# Side-chain swaps in an antibody Fv against a SUI1 domain

A lysine on a lysine-rich helix, reaching toward the aspartates of an antibody light chain, was the most distinctive residue of this site. It belonged to the target, a SUI1 domain-containing protein from leotiomyceta. All structures and binding outcomes described here were computed rather than measured.

Target sequence: MSIENLKTHDPFAEADEDTGETKQAQNYIHIRIQQRNGRKTLTTVQGLPKKFDQKKILKVIKKKFACNGTIVSDTDMGEVIQLQGDQRKDVQHFLTDKEGLELSPKSIKVHGF

Starting Fv: VH: QVQLQESGPGLVKPSETLSLTCTVSGFSISSYPVHWVRQAPGKGLEWLGVIPPSGNTQYNTPFTSRLTISVDTSKNQFSLKLSSVTAADTAVYYCARSDIVPLDHWGQGTLVTVSS VL: EIVLTQSPDFQSVTPKEKVTITCRASQSVDDDLHWYQQKPDQSPKLLIKHASTLQSGIPSRFSGSGSGTDFTLTINSLEAEDAATYYCQQDDDFPFTFGQGTKLEIK

Modelled complex:
Amino acid sequence: MSIENLKTHDPFAEADEDTGETKQAQNYIHIRIQQRNGRKTLTTVQGLPKKFDQKKILKVIKKKFACNGTIVSDTDMGEVIQLQGDQRKDVQHFLTDKEGLELSPKSIKVHGF
Amino acid sequence: QVQLQESGPGLVKPSETLSLTCTVSGFSISSYPVHWVRQAPGKGLEWLGVIPPSGNTQYNTPFTSRLTISVDTSKNQFSLKLSSVTAADTAVYYCARSDIVPLDHWGQGTLVTVSS
Amino acid sequence: EIVLTQSPDFQSVTPKEKVTITCRASQSVDDDLHWYQQKPDQSPKLLIKHASTLQSGIPSRFSGSGSGTDFTLTINSLEAEDAATYYCQQDDDFPFTFGQGTKLEIK
Repeated sequence: MSIENLKTHDPFAEADEDTGETKQAQNYIHIRIQQRNGRKTLTTVQGLPKKFDQKKILKVIKKKFACNGTIVSDTDMGEVIQLQGDQRKDVQHFLTDKEGLELSPKSIKVHGF
Repeated sequence: QVQLQESGPGLVKPSETLSLTCTVSGFSISSYPVHWVRQAPGKGLEWLGVIPPSGNTQYNTPFTSRLTISVDTSKNQFSLKLSSVTAADTAVYYCARSDIVPLDHWGQGTLVTVSS
Repeated sequence: EIVLTQSPDFQSVTPKEKVTITCRASQSVDDDLHWYQQKPDQSPKLLIKHASTLQSGIPSRFSGSGSGTDFTLTINSLEAEDAATYYCQQDDDFPFTFGQGTKLEIK
């Protein structure tokens, strides 16, 4: 499984993403932390572009970060990646890195720093 | 060429701390998760834990109170400390690297015997 | 924790015969199931990754199949050098786990 294989082959996903800069400027990728039962920290990643295969991305993240994770569905935001622990720095780096998703840092909001 | 090599004392007394070092070359510890796996004589493989680049370790459940995995990135080394050892901790200890590819590079292993 | 159960525990096999080893996971691991060979006094060696992908440098007589919970390692024409212990391993979820091993001997 290589990083180049993280994009979907769905032609409708490509059509949805190329409507201009207005959609991109309004749709941020949100990286959040939440703490349950006072002990366990979760990191959520919300709003990834539809051109990416979320299941494949989660598999790569789990291997590289050595953490547990799952995808949950949200009726408004679609699929949300949940990761065990505080993975905010590592997720931000992976999303922006040349060896990762090469996304613009300006499209990413990291909460709770 | 990726290489990993375990080192440390071959004999440890009961109730003391087993301490091992894994020295790596051909890759940076800061870029890849590194694991410890052990094998008691004549027995199967047992995964102990992993330290990823973030430093957020994962340990196998029986070892969470006794096991510490740490890294010294300036020396390209990581270490294992297992406290309060008994004869049941006698094993060959391996370090190994992963990424998207599973444990594809292993050290040669080092036997640690727990005996008085 | 995901338990991997291999079958058989032990098999004595004549050279050039076909060998099948199975691994059953207690819950789905998708294709995150890998096979290792370990010869006496050696480190484990990765044979098959992601259920069915042959690792570089491994002879084509080895193959893997399956997904979810049921997986198979096949050696199509056993060579004397294949006498070893074989382990399945999953990295779908933590903790990582190995099967108990299958020892192959040559008759």

Binder residues carry H: for the heavy chain or L: for the light chain, and target residues have no prefix. Numbering is sequential along each chain, not by an antibody scheme.

In the starting model, that lysine, Lys63, formed salt bridges with L:Asp32 and L:Asp91, while L:Asp30 and L:Asp31 paired with Lys59. L:Phe94 lay against the loop from Ala66 to Asn68, and the heavy chain reached Met1, Val60, Lys64, Phe65, Ala66 and Asp90. Each mutant was made from and compared with the parent, meaning the best design up to that point.

Mutant 1. L:Asp91→Gln was predicted to impair binding severely. This CDR-L3 aspartate had rested against Lys63, holding it with a salt bridge and a backbone hydrogen bond. With glutamine, the Fv could not be placed reliably on the target. An amide can form hydrogen bonds but has no charge, which suggests that the charge mattered.

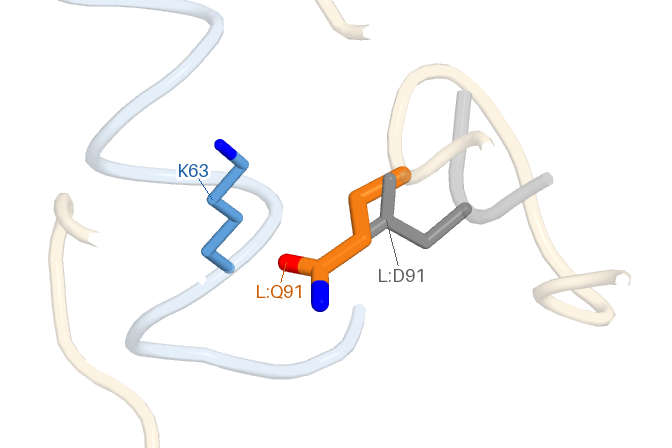
L:Asp91→Gln beside Lys63, with the old side chain in gray, the new one in orange and the target in blue. The close-ups each come from a single predicted structure, whose polar contacts are dashed; the text goes by what most predictions agree on, which may be fewer bonds.

Mutant 2. H:Ser54→His + H:Ile100→Met underperformed badly in silico. The CDR-H2 serine had hydrogen-bonded to Asp90, and the CDR-H3 isoleucine had leaned on Met1 and Val60. No dependable complex emerged. A bulky ring or a more flexible hydrophobic chain might have spoiled the fit, but their effects could not be separated.

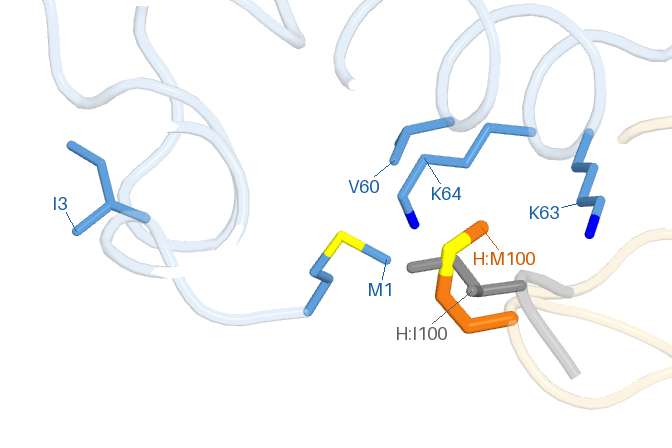
H:Ile100→Met among Met1, Ile3, Val60, Lys63 and Lys64.

Mutant 3. With H:Val101→Gly, predicted affinity was higher. The valine had made no lasting target contact, and glycine only grazed Lys63. Its neighbour H:Ile100, however, now settled against Lys63 and Lys64, perhaps because glycine gave CDR-H3 more room or backbone freedom. The gain came despite losing the H:Asp99 salt bridge to Lys64 and the hydrogen bonds from H:Ser54 to Asp90 and H:Gln58 to Ala66. This mutant became the parent.

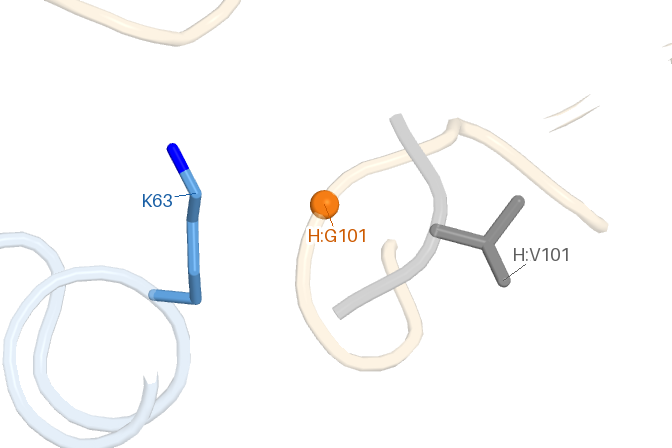
H:Val101→Gly near Lys63.

Mutant 4. H:Pro53→Asn + H:Ile100→Trp was expected to be a far weaker binder. The proline had only brushed Lys64, whereas the isoleucine had lain along Lys63 and Lys64. The mutant's position on the target was uncertain. Tryptophan may have been too large, or losing proline may have loosened CDR-H2, and neither swap was tested alone.

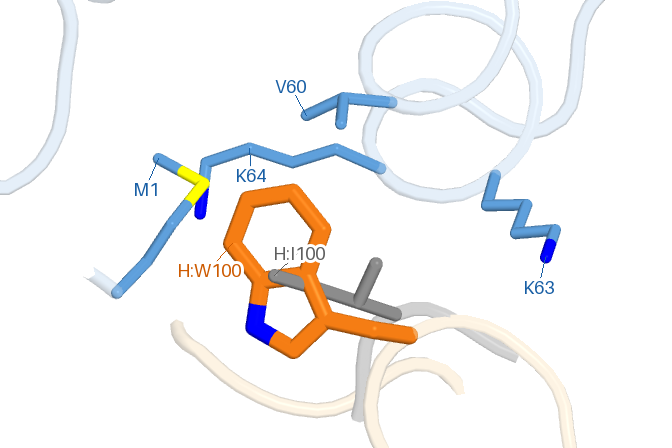
H:Ile100→Trp with Met1, Val60, Lys63 and Lys64.

Mutant 5. L:Asp32→Trp lowered predicted affinity sharply. In the parent, this CDR-L1 aspartate bridged Lys59 and Lys63, which lie a helical turn apart. Tryptophan gave no credible bound arrangement, probably because it removed the charge shared by those lysines and put a large ring in its place.

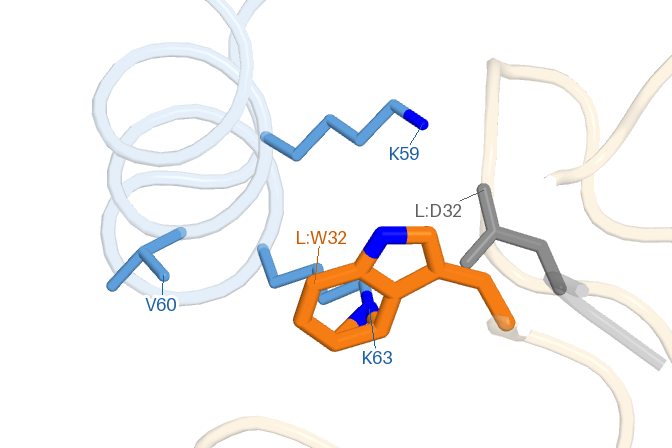
L:Asp32→Trp facing Lys59, Val60 and Lys63.

Mutant 6. L:Asp31→Leu underperformed the parent in silico by a wide margin. The aspartate had formed a salt bridge with Lys59, while leucine found no stable partner. L:Asp30 picked up Lys59 instead, but that apparently could not compensate for a nonpolar side chain replacing an acid next to a basic helix.

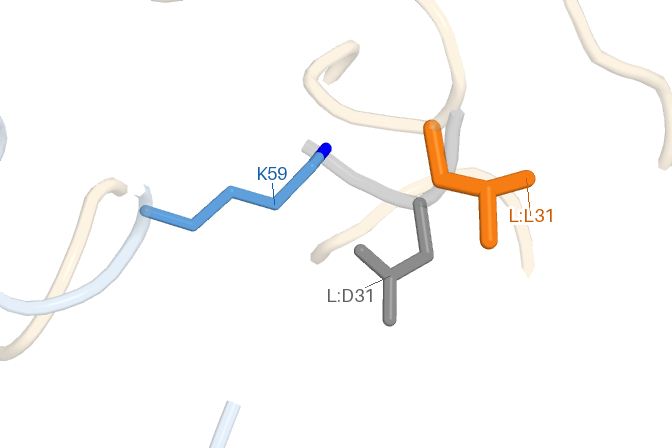
L:Asp31→Leu near Lys59.

Mutant 7. L:Phe94→Tyr left predicted affinity about the same. The CDR-L3 ring stayed against Ala66 and Cys67, gave up its packing with Asn68 and gained a hydrogen bond to the Lys62 backbone. Elsewhere, H:Gln58 engaged Ala66 and L:Asp30 paired with Lys59, but H:Val50 left Ala66, and Lys63 lost both H:Ile100 and its backbone hydrogen bond with L:Asp91. Gains and losses seemed to cancel, and phenylalanine stayed.

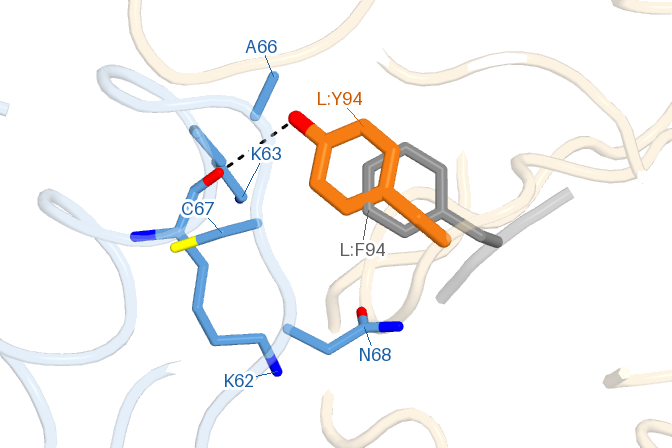
L:Phe94→Tyr with Lys62, Lys63, Ala66, Cys67 and Asn68.

Mutant 8. For L:Asp31→Gln, predicted affinity was lower. Glutamine made no persistent target contact, and Lys59 again turned to L:Asp30. The penalty was smaller than with leucine, suggesting that a polar side chain suited this spot better but could not stand in for the acid.

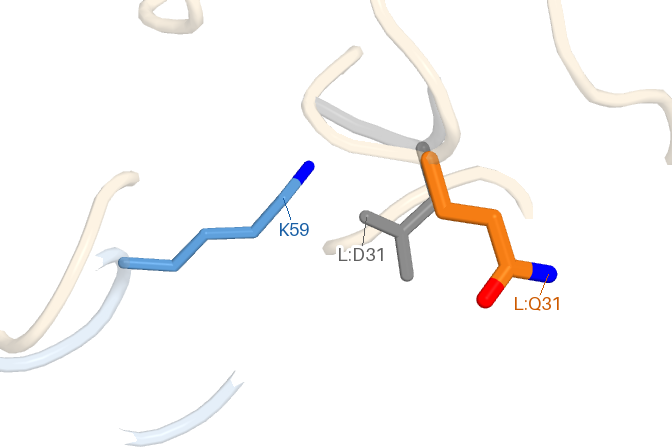
L:Asp31→Gln near Lys59.

Mutant 9. L:Asp91→Gln, now made in the parent carrying H:Gly101, was again expected to be a much weaker binder. The aspartate had kept its salt bridge, packing and backbone hydrogen bond with Lys63, and replacing it left no trustworthy model of the complex. The altered CDR-H3 evidently had not relieved the need for this acid.

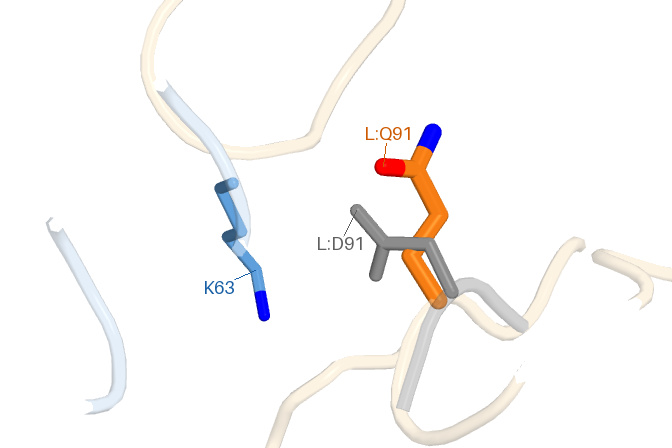
L:Asp91→Gln beside Lys63.

Mutant 10. L:Asp31→Arg was predicted to impair binding. Arginine did not hold on to the target, the Lys59 salt bridge passed to L:Asp30, and H:Ile100 slipped off Lys63. Reversing the charge cost less than introducing leucine, so the missing acid, common to all three swaps here, was a likelier explanation than repulsion alone.

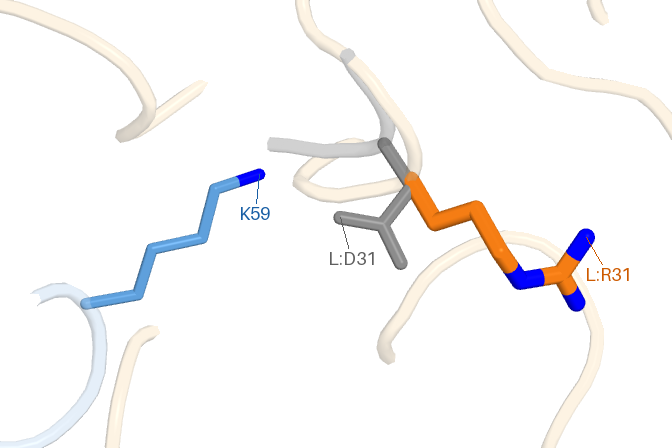
L:Asp31→Arg near Lys59.

Mutant 11. H:Ser54→Glu gave a far lower predicted affinity. The small serine had sat just within reach of Phe65, Gln87 and Asp90, and with glutamate no convincing binding mode was found. A longer, negatively charged side chain plausibly crowded this corner and repelled Asp90.

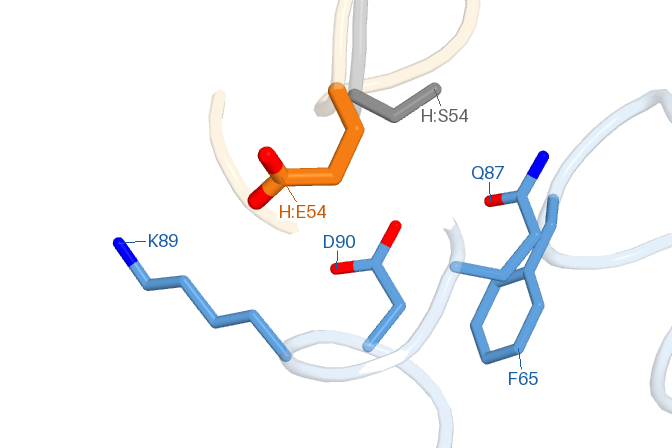
H:Ser54→Glu among Phe65, Gln87, Lys89 and Asp90.

Mutant 12. H:Ser54→Arg + H:Ile100→Val underperformed in silico. Where serine had hardly reached Asp90, arginine lay against it and formed a salt bridge. Valine kept the isoleucine's contacts with Lys63 and Lys64 and also met Met1 and Val60. These contacts looked favourable and did not explain the result.

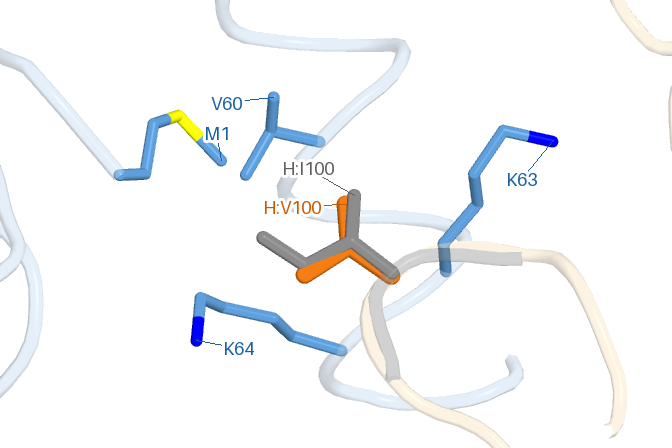
H:Ile100→Val with Met1, Val60, Lys63 and Lys64.

Mutant 13. H:Ser31→Lys + L:Asp93→Asn was expected to be a stronger binder. The CDR-H1 serine had lacked a regular partner, whereas lysine reached Glu99 in a salt bridge. The CDR-L3 asparagine, like the aspartate before it, only skimmed Asn68. Hydrogen bonds returned between H:Gln58 and Ala66 and between L:Asp92 and Lys62, and L:Asp30 paired with Lys59, although H:Val50 left Ala66 and H:Ile100 left Lys63. The Glu99 charge pair was a plausible contributor, but neither swap could be credited alone. Both passed into the new parent.

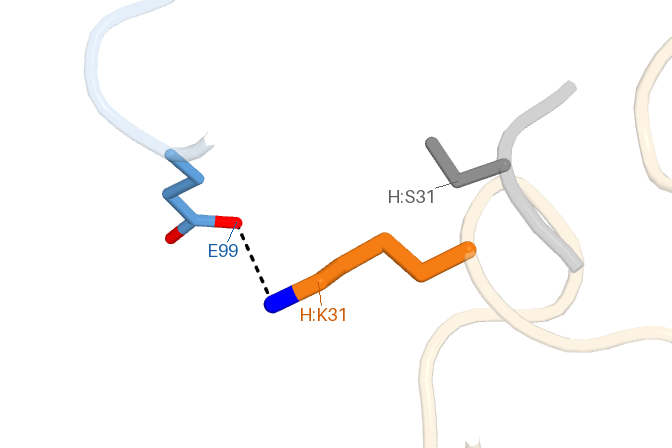
H:Ser31→Lys near Glu99.

Mutant 14. With H:Lys31→Arg + L:Asn93→Gly, predicted affinity fell. Arginine paired with Asp97 as well as Glu99, and H:Val50 regained Ala66, but glycine lost the light touch on Asn68. On either side of it, L:Asp92 lost its backbone hydrogen bond to Lys62, and L:Phe94 lost its backbone hydrogen bond and packing with Asn68. A more flexible CDR-L3 may have outweighed the added salt bridge, though the paired swaps left this uncertain.

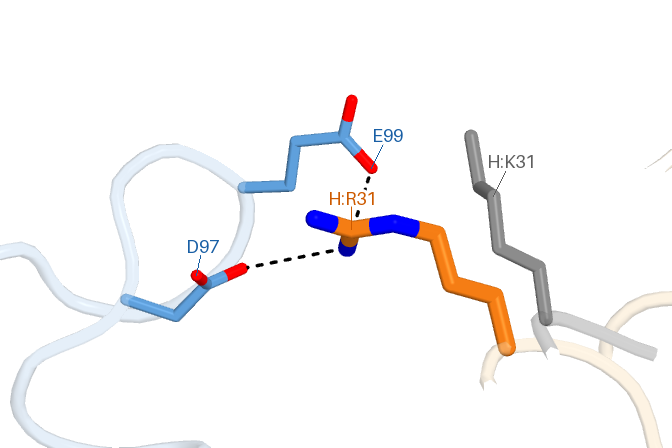
H:Lys31→Arg with Asp97 and Glu99.

Mutant 15. H:Pro52→Leu was predicted to impair binding greatly. The CDR-H2 proline had sat against Phe65 and Ala66, and leucine touched both as well as Lys64. The contacts alone did not account for the drop, but the larger side chain may have strained the fit of the loop.

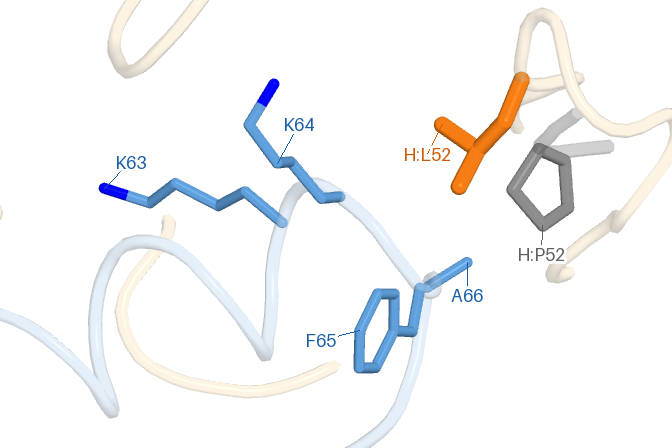
H:Pro52→Leu beside Lys63, Lys64, Phe65 and Ala66.

Mutant 16. H:Pro52→Thr outperformed the parent in silico. Threonine preserved the packing against Phe65 and Ala66, and the new contacts appeared nearby. H:Ser54 recovered its hydrogen bond to Asp90, and H:Asn56 bonded to Gln87 and the Phe65 backbone. A compact residue, without proline's ring constraint or leucine's bulk, probably let the loop align its polar groups with the target. The swap was carried forward.

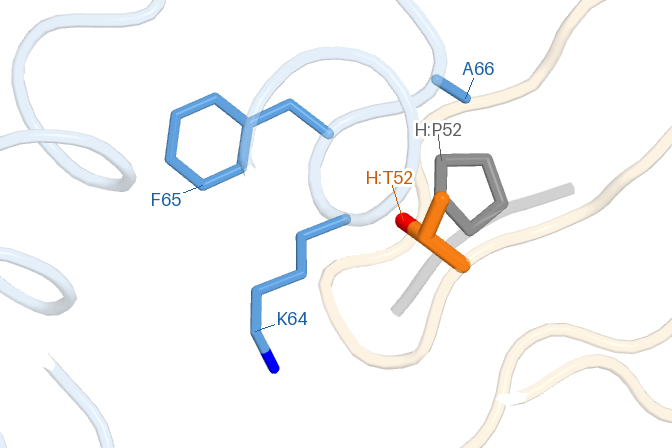
H:Pro52→Thr beside Lys64, Phe65 and Ala66.

Mutant 17. H:Ile100→Leu was roughly level with the parent in silico. Isoleucine had touched Met1, Val60 and Lys64. Leucine retained Met1 and Lys64, while L:Asp91 stopped packing against Lys63. A hydrophobic side chain of the same size seemed to be tolerated without offering an advantage, so isoleucine stayed.

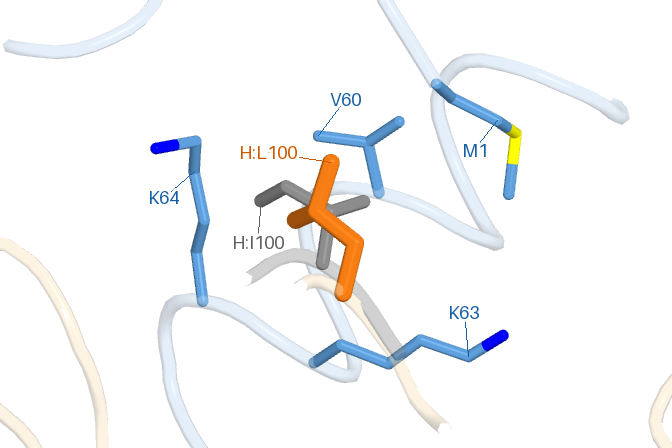
H:Ile100→Leu with Met1, Val60, Lys63 and Lys64.

The best design overall was mutant 16, which carried H:Ser31→Lys + H:Pro52→Thr + H:Val101→Gly + L:Asp93→Asn. It was expected to be a far stronger binder than the starting Fv, and its interface was modelled with confidence.

Final Fv: VH: QVQLQESGPGLVKPSETLSLTCTVSGFSISKYPVHWVRQAPGKGLEWLGVITPSGNTQYNTPFTSRLTISVDTSKNQFSLKLSSVTAADTAVYYCARSDIGPLDHWGQGTLVTVSS VL: EIVLTQSPDFQSVTPKEKVTITCRASQSVDDDLHWYQQKPDQSPKLLIKHASTLQSGIPSRFSGSGSGTDFTLTINSLEAEDAATYYCQQDDNFPFTFGQGTKLEIK

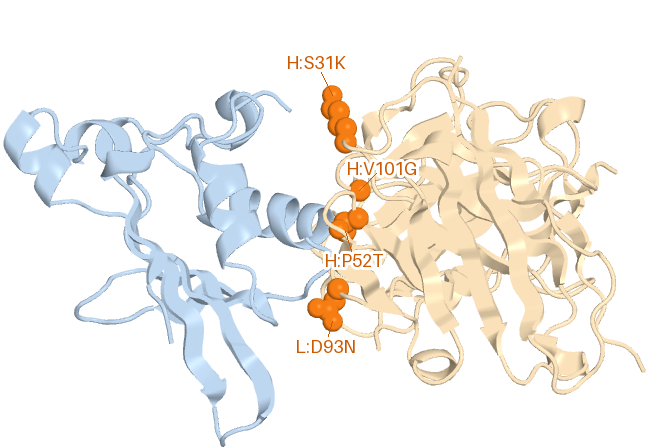
The whole final complex, with the target in pale blue, the binder in pale orange and the side chains that differ from the start as orange spheres.

Against this target, the predictions favoured an acidic light chain facing the lysine-rich helix. L:Asp30 and L:Asp31 paired with Lys59, L:Asp32 and L:Asp91 with Lys63, and L:Asp92 with Lys62. An aromatic ring at L:94, either phenylalanine or tyrosine, suited the loop at Ala66 and Cys67.

On the heavy chain, they favoured a medium-sized aliphatic residue at H:100 with glycine beside it. A compact threonine at H:52 suited Phe65 and Ala66, with H:Ser54, H:Asn56 and H:Gln58 hydrogen-bonding to Asp90, Gln87 and the target backbone. Lysine at H:31, facing Glu99, was favoured together with asparagine at L:93.

The predictions argued against replacing the acids at L:31, L:32 or L:91, and against leucine at H:52 or glutamate at H:54. Less certainly, because they were tried only in pairs, large residues at H:54, methionine or tryptophan at H:100 and glycine at L:93 also looked best avoided.